The target is a DUF4377 domain-containing protein from an unclassified Spirosoma bacterium. The site of interest combines a patch of beta strands with neighboring loops, offering hydrophobic side chains, exposed backbone and an acidic residue.

Target sequence: MERSVLLILLLIGVGVSCQKDNLPIPPSANPACFESNPVTHQAKSLKGMVGYRQDVAMYTVNYHLPGTIDSQWTGLVCNLPSDYQVVGKQVQFSGEYRSTLGNIKPLFGGEEIYYLYLSSIN

The binder is an 82-residue minibinder with two helices joined by a loop, and at the outset the model cannot place it reliably on the target.

Starting sequence: SRLRRRRLLRRYLRRLRRRLRQYQQLMRQQLRIIEQQQQQQQQQQQQQQQFLQQQYNFYRFWYNFYQDKYNYYQRQYRRALQ

Backbone model:
Amino acid sequence: MERSVLLILLLIGVGVSCQKDNLPIPPSANPACFESNPVTHQAKSLKGMVGYRQDVAMYTVNYHLPGTIDSQWTGLVCNLPSDYQVVGKQVQFSGEYRSTLGNIKPLFGGEEIYYLYLSSIN
Amino acid sequence: SRLRRRRLLRRYLRRLRRRLRQYQQLMRQQLRIIEQQQQQQQQQQQQQQQFLQQQYNFYRFWYNFYQDKYNYYQRQYRRALQ
């Protein structure tokens, strides 16, 4: 057990010292979603993990494509319920993926990024 | 087709190693941010630290996920060399 982990808990979020406000940096819960963007895929009871994409300030559901070695869909979630706004939460989800029209860069090869409109999550 | 399988497995291993390095870099970046923020003392920042720790754990989960796949294909590659 590292005693420095407890000292890390005294650290202030990187953005707080630059922003001058005392508010925490909350993730966006329900950003404006691009409902006119083309549908690319449907999700039917897929298993994923809630993440967060800081470059767009959105929660995600990350889904590894079964049968591939490293393909992953990062769904920028437009309607994530507040109970699920916990990074690391494993979920089963259904919904509709829409293109970002190439406006958001992947972090790594094999990542595809879509807006995700949930029809269910549990 | 042993040669084709060996080439495919080598490609898989290279792709997975690159992915593992990428997650490792992201995890190290989050740790550095956590360490740099230790000098600040704000009670509300405990919530921010919890969020950063969650992001670190998210990347650690995916690192372990792809590490398991790497180990699997590494075993297959070693068999293909025999």
């Amino acid at each position: 057990m590292e005693r420095s982990v407890l000292l890390i808990l005294l650290l202030i979020g990187v953005g707080v010292s630059c922003q001058k406000d005392n508010l925490p940096i909350p993730p966006s819960a329900n950003p404006a979603c691009f409902e006119s963007n083309p549908v690319t895929h449907q999700a039917k009871s897929l298993k994923g993990m809630v993440g967060y994409r800081q470059d767009v300030a959105m929660y995600t559901v990350n889904y590894h494509l079964p049968g591939t070695i490293d393909s992953q869909w990062t769904g920028l979630v437009c309607n994530l319920p507040s109970d699920y706004q916990v990074v690391g939460k494993q979920v089963q989800f259904s919904g509709e993926y829409r293109s970002t029209l190439g406006n958001i860069k992947p972090l790594f090869g094999g990542e595809e990024i879509y807006y995700l409109y949930l029809s269910s999550i549990n | 087709s042993r040669l084709r399988r060996r080439r495919l497995l080598r490609r898989y291993l290279r792709r997975l190693r690159r992915r593992l390095r990428q997650y490792q870099q992201l995890m190290r970046q989050q740790l550095r941010i956590i360490e740099q923020q230790q000098q600040q003392q704000q009670q509300q920042q405990q919530q921010q630290q919890q969020f950063l720790q969650q992001q670190y754990n998210f990347y650690r989960f995916w690192y372990n996920f792809y590490q398991d796949k790497y180990n699997y294909y590494q075993r297959q590659y070693r068999r293909a060399l025999q």

Every effect described here rests on how a structure prediction model rates the interface, so structures and outcomes alike are computed, not measured. Each mutant is built on and compared with the working design, the best so far. Residues belong to the binder unless identified as the target's.

## Gln48 and Leu52

What do Gln48 to Phe and Leu52 to Ser do in the second helix, where neither has a defined contact? The mutant ranks about the same and is set aside. Its placement is still uncertain.

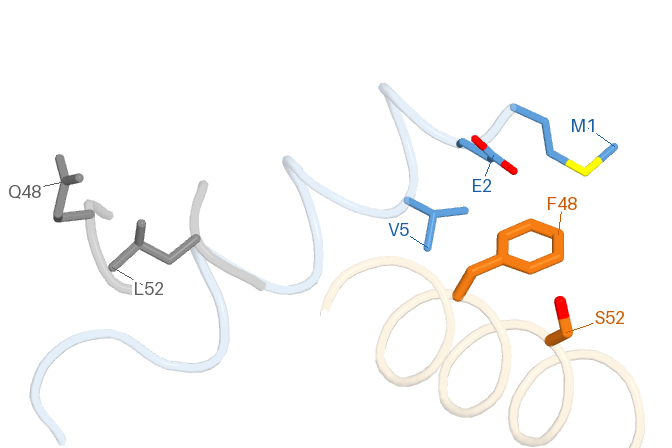
Gln48 to Phe and Leu52 to Ser near target Met1, Glu2 and Val5, with the old binder overlaid on the new pose, old side chains gray, new ones orange and target residues blue. In every panel, a dashed line is a polar contact in that particular model; the text goes by what most predictions agree on, which may be fewer bonds.

## Gln47

Does Gln47 to Ile, at another second-helix position without a known partner, make a difference? Predicted binding hardly changes, and the mutation is dropped. The extra hydrophobic side chain does not settle the pose.

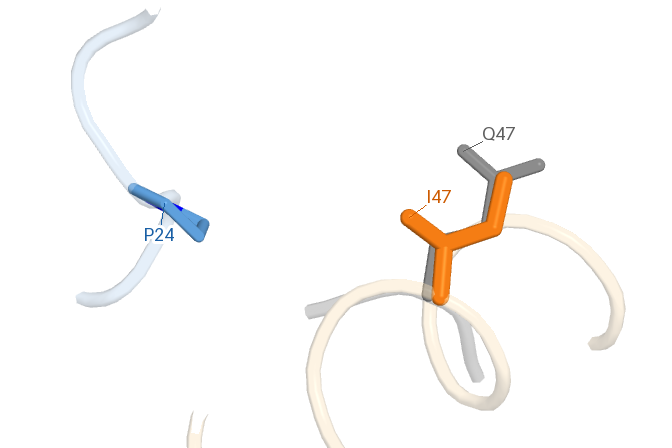
Gln47 to Ile beside target Pro24.

## Gln37 and Gln45

What about Gln37 to Phe in the loop with Gln45 to Val in the second helix, again with no contacts to go on? The pair ranks lower, so the starting design stays. Without a reliable pose, contacts cannot explain the loss.

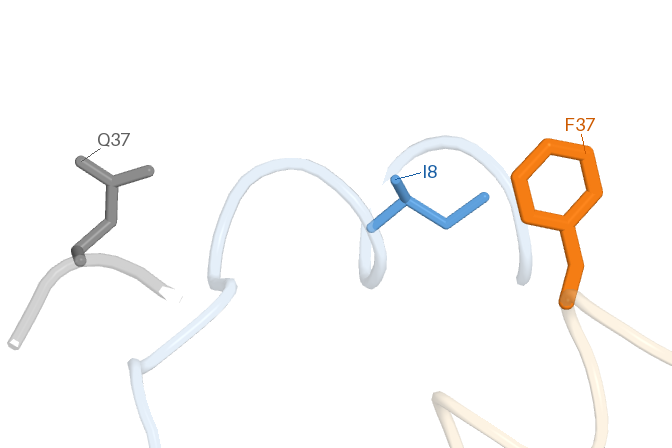
Gln37 to Phe near target Ile8, with the old binder overlaid on the new pose.

## Gln37 alone

How does the same loop position, still without an assigned contact, respond to Gln37 to Pro? This mutation is predicted to boost binding greatly, and the mutant becomes the working design.

The binder now takes a defined position with both helices on the target, although Pro37 itself makes no lasting contact. Proline's ring restricts the backbone, so it may shape the turn and help the helices line up, something the earlier phenylalanine could not do in the same way.

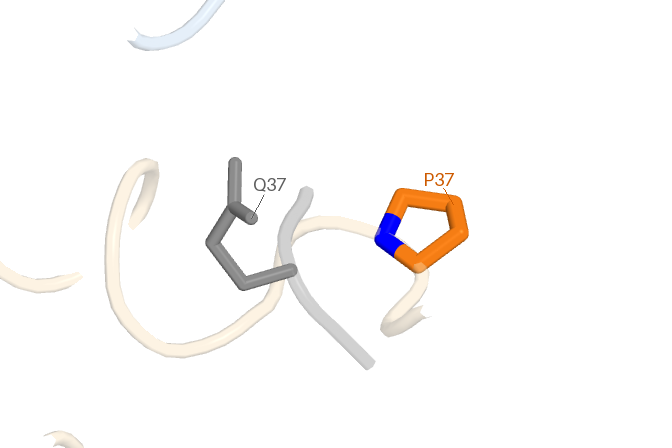
Gln37 to Pro, with the old binder overlaid on the new pose and no target residue close enough to show.

## Trp62 and Tyr73

In the second helix, Trp62 rests against target Asn62 and His64, and Tyr73 against target Ile69. What follows from Trp62 to Thr with Tyr73 to Met? The result is a large predicted loss, and neither is kept.

The model can no longer place the binder. One or both aromatic rings probably supply important contact surface, though the pair cannot tell us which.

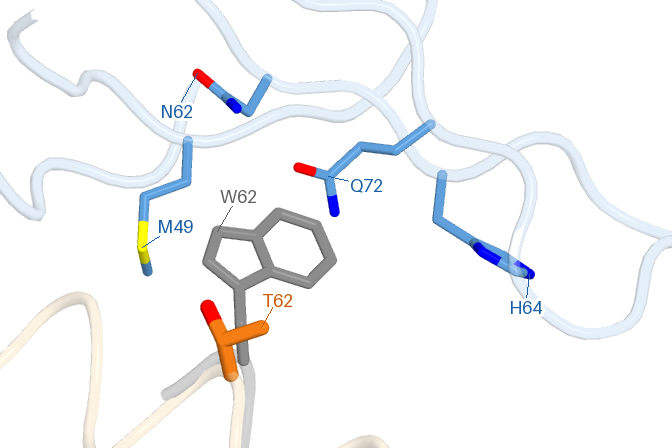
Trp62 to Thr among target Met49, Asn62, His64 and Gln72, with the mutant overlaid on the earlier pose.

## Arg15 and Arg19

Both of these first-helix arginines form salt bridges with target Asp70. Arg19 also lies against target Asp70 and Phe108 and hydrogen bonds to the backbone of target Asp70 and Gly109. What happens with Arg15 to Met and Arg19 to Glu? The ranking barely moves, and the arginines stay.

Met15 leans on target Ile69. Glu19 brings a like charge close to target Asp70, but keeps the packing and bonds to the backbone of target Gly109 and Gly110. Gln22 and Tyr66 gain bonds to the target backbone while a few other contacts go. The new interactions may offset the lost salt bridges.

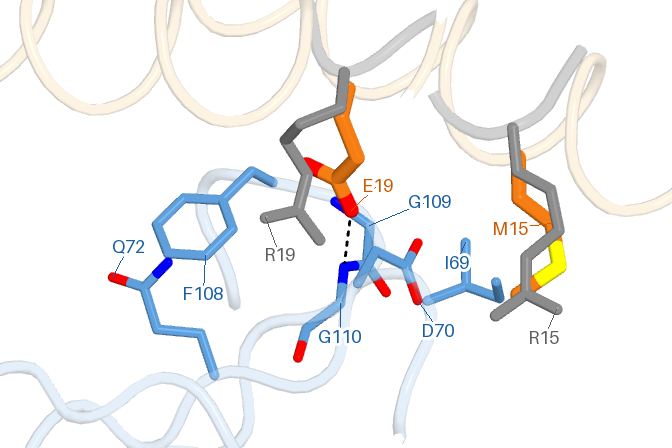
Arg15 to Met and Arg19 to Glu with target Ile69, Asp70, Gln72, Phe108, Gly109 and Gly110.

## Gln48 and Lys69

Gln48 contacts target Leu23, while Lys69, farther along the second helix, lies against target His64 and Ile69 and bonds to the backbone of target Thr68. Do Gln48 to Lys and Lys69 to Ile matter? By the model, the mutant is about as likely to bind, and it is not adopted.

Lys48 has no stable partner, and Ile69 only grazes target His64 and Ile69. The original contacts seem dispensable here.

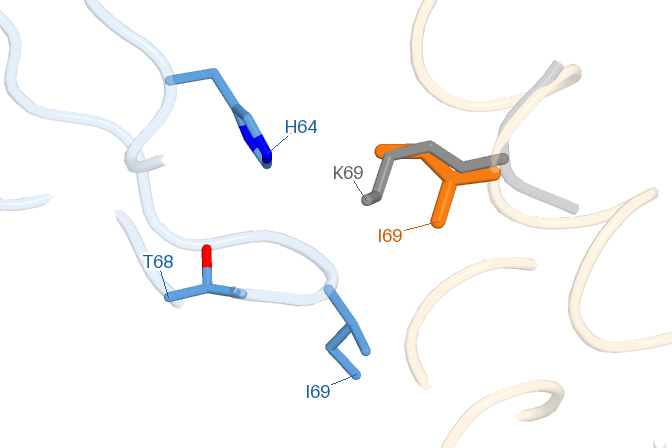
Lys69 to Ile beside target His64, Thr68 and Ile69.

## Ile33

Ile33, in the first helix, has no consistent target contact. What does Ile33 to Ala do? It leaves predicted binding essentially level, and the working design is unchanged. Alanine finds no partner either, suggesting that bulk here contributes little.

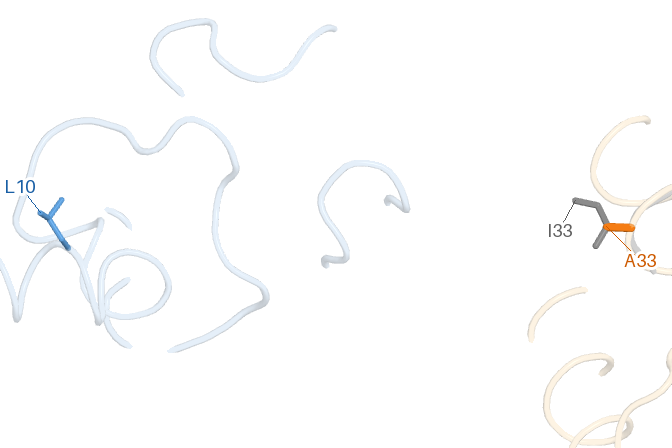
Ile33 to Ala near target Leu10.

## Gln30 and Tyr66

Gln30 in the first helix has no regular partner, whereas Tyr66 in the second hydrogen bonds to target His64 and Gln72 and presses against target His64 and Asp70. How do Gln30 to Thr and Tyr66 to Phe fare? They bring a predicted gain, and both are carried forward.

Thr30 stays off the interface, and Phe66, lacking the hydroxyl, keeps only the contact with target Asp70. As the pose shifts, Arg19 trades its salt bridge for a hydrogen bond to target Gln72, Gln54 bonds to the backbone of target Val87, and Trp62 reaches target Met49. Removing the hydroxyl may allow a better overall fit, but Thr30 could also contribute.

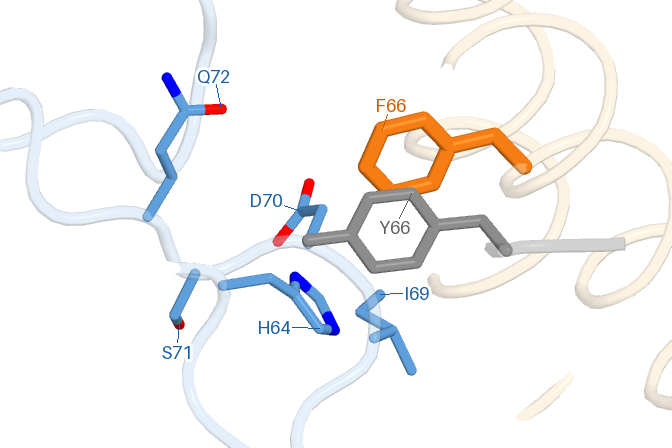
Tyr66 to Phe among target His64, Ile69, Asp70, Ser71 and Gln72.

## Arg19 and Trp62

Arg19 now bonds to target Gln72 and the backbone of target Asp70 and Gly109, and touches target Phe108. Trp62 covers target Met49 and His64. What comes of Arg19 to Ser with Trp62 to Phe? The mutant ranks far lower and is discarded.

In a shifted pose, both smaller side chains only skim the target, and Gln54 loses its backbone bond. Lost reach and surface are plausible causes, though neither mutation is isolated.

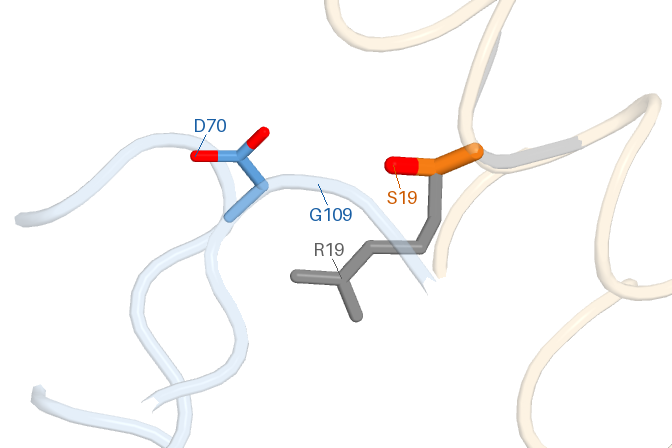
Arg19 to Ser near target Asp70 and Gly109, with the old binder overlaid on the new pose.

## Gln48 and Gln55

Along the second helix, Gln48 brushes target Leu23, and Gln55 brushes target Tyr52 and Val87. What is the effect of Gln48 to Trp and Gln55 to Tyr? Together they are predicted to diminish binding sharply, so both glutamines remain.

Trp48 settles against target Leu23 and Pro24, and Tyr55 against target Ile12, Tyr52 and Val87. But the binder moves: Gln22 and Tyr23 stop packing against target Phe108, and Arg19 loses target Gln72. The new packing may come at the expense of more useful first-helix contacts.

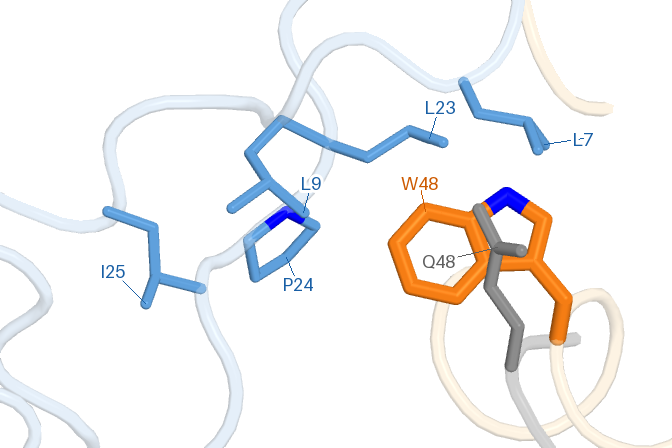
Gln48 to Trp with target Leu7, Leu9, Leu23, Pro24 and Ile25.

## Tyr23 and Gln55

Tyr23 in the first helix sits against target Phe108, and Gln55 lightly touches target Tyr52 and Val87. Where do Tyr23 to Ser and Gln55 to Lys lead? The mutant is less likely to bind, by the model, and is not kept.

Lys55 hydrogen bonds to target Gln54, but Ser23 has no lasting contact. The pose shifts, and Arg19 swaps its bond to target Gln72 for its old salt bridge. Losing the contact between aromatic rings may be the cost, although Lys55 could share the blame.

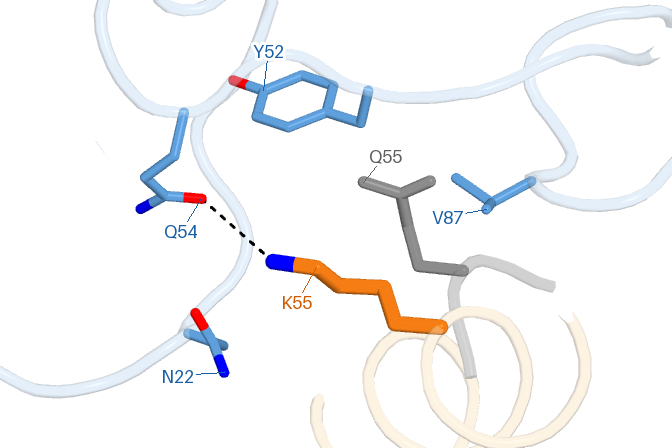
Gln55 to Lys near target Asn22, Tyr52, Gln54 and Val87.

## Ile33 and Glu35

Neither of these residues, late in the first helix, holds a target contact. What if Ile33 to Ala comes with Glu35 to Arg? This mutant ranks higher and becomes the working design.

Neither new residue engages the target steadily, but the pose adjusts and Lys69 gains a bond to the backbone of target Ile69. Ala33 alone is neutral in an earlier design, which points tentatively to the charge reversal or the combination, probably acting indirectly.

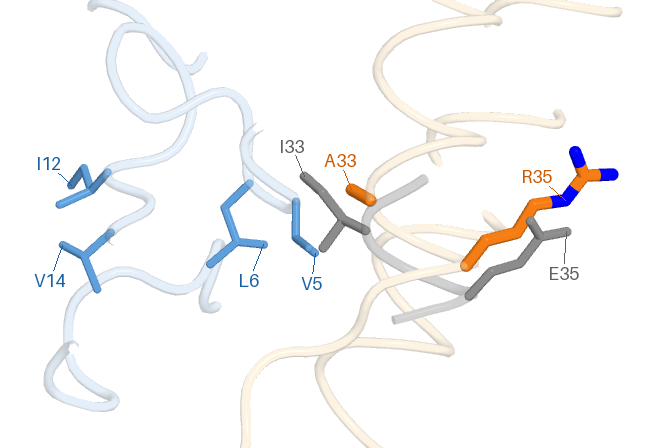
Ile33 to Ala and Glu35 to Arg near target Val5, Leu6, Ile12 and Val14.

## Leu52

Leu52 makes only glancing contact with target Leu11. What does Leu52 to Gly change? It causes a large predicted loss, and leucine stays.

Gly52 has no stable partner. In the altered pose, Phe58 gains target Val50, while Arg15's packing and Lys69's backbone bond with target Ile69 disappear. Flexible glycine may weaken the second helix. The earlier serine here says little, since that design has no settled pose to lose.

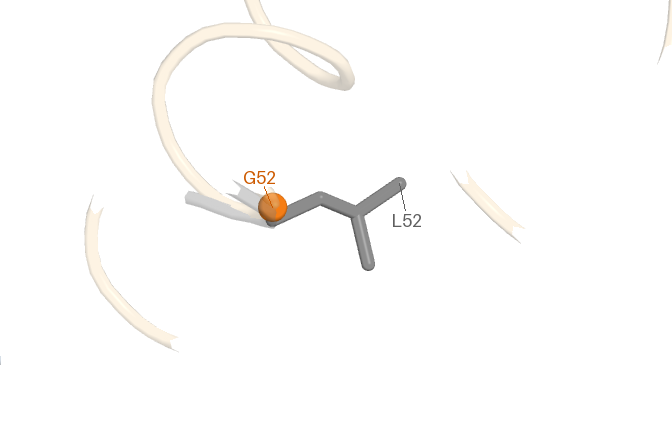
Leu52 to Gly, with the old binder overlaid on the new pose and no target residue near enough to draw.

## Leu31

Does Leu31 to Gln, at a first-helix position with no persistent target contact, alter the prediction? The ranking is much the same, so leucine is retained. The pose moves, but glutamine also stays unengaged.

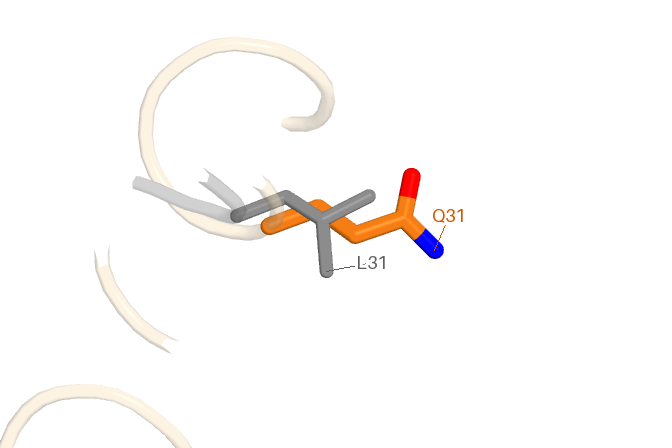
Leu31 to Gln, with no target residue close enough to show.

## Gln38

Loop residue Gln38 has no regular target partner. What happens with Gln38 to Glu? There is no clear predicted gain or loss, and the mutation is left out. Despite a shift in pose, the added charge finds no steady contact.

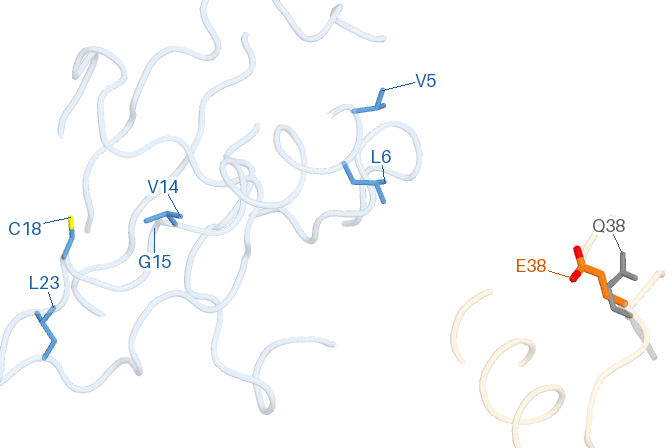
Gln38 to Glu with target Val5, Leu6, Val14, Gly15, Cys18 and Leu23.

## Phe61

Phe61 in the second helix rests on target Met49. How does Phe61 to Tyr compare? The two rank about equally, and phenylalanine stays. Tyrosine keeps that contact in a shifted pose, suggesting that either ring serves.

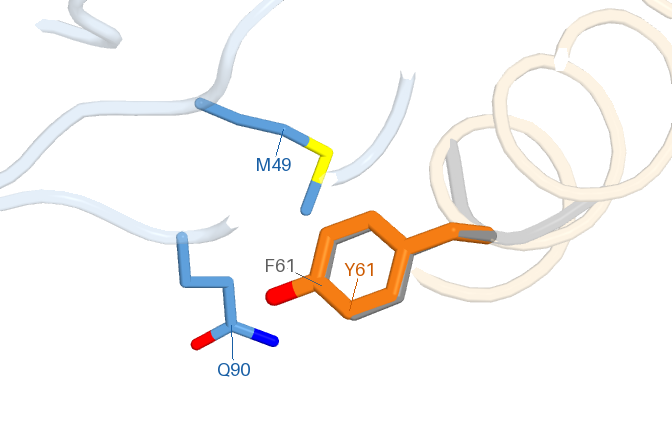
Phe61 to Tyr near target Met49 and Gln90, with the old binder overlaid on the new pose.

## What this target wants

The best design overall carries Gln30 to Thr, Ile33 to Ala, Glu35 to Arg, Gln37 to Pro and Tyr66 to Phe. It ranks far higher than the start and has a confidently predicted interface.

Final sequence: SRLRRRRLLRRYLRRLRRRLRQYQQLMRQTLRAIRQPQQQQQQQQQQQQQFLQQQYNFYRFWYNFFQDKYNYYQRQYRRALQ

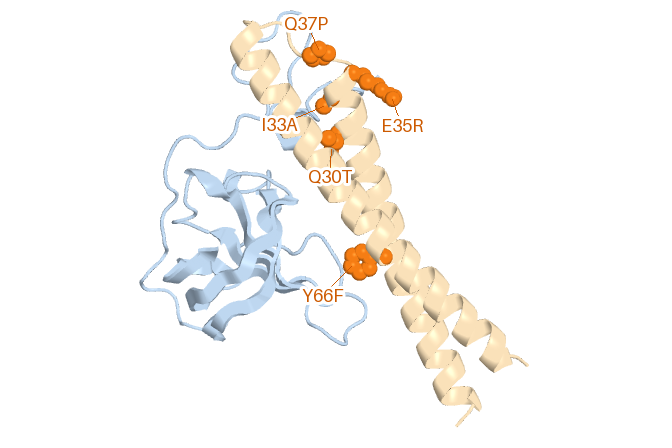
The final complex, with the target pale blue, the binder pale orange and side chains that differ from the start as orange spheres.

The predictions favor aromatic rings over the target's strands: Phe51 on target Tyr52, and Phe58, Phe61 and Trp62 around target Met49, with Trp62 also reaching target His64. Tyrosine is tolerated at 61, while phenylalanine, introduced alongside Thr30, is preferred at 66.

The target's loops take a mix of packing and hydrogen bonds. Tyr12, Arg15, Lys69 and Tyr73 surround target Ile69, and Gln22, Tyr23 and Leu26 gather on target Phe108. Arg15 pairs with target Asp70, and Gln54 bonds to the backbone of target Val87. Position 19 seems to suit a long polar side chain that reaches the target backbone, and it need not be positive.

Away from the interface, the predictions favor proline at 37, Ala33 together with Arg35, and a helix-friendly residue such as leucine at 52. They argue against glycine there, against bulky aromatics at 48 and 55 together, and against shrinking Trp62, Tyr73 or Tyr23, although those three are only changed in paired mutations.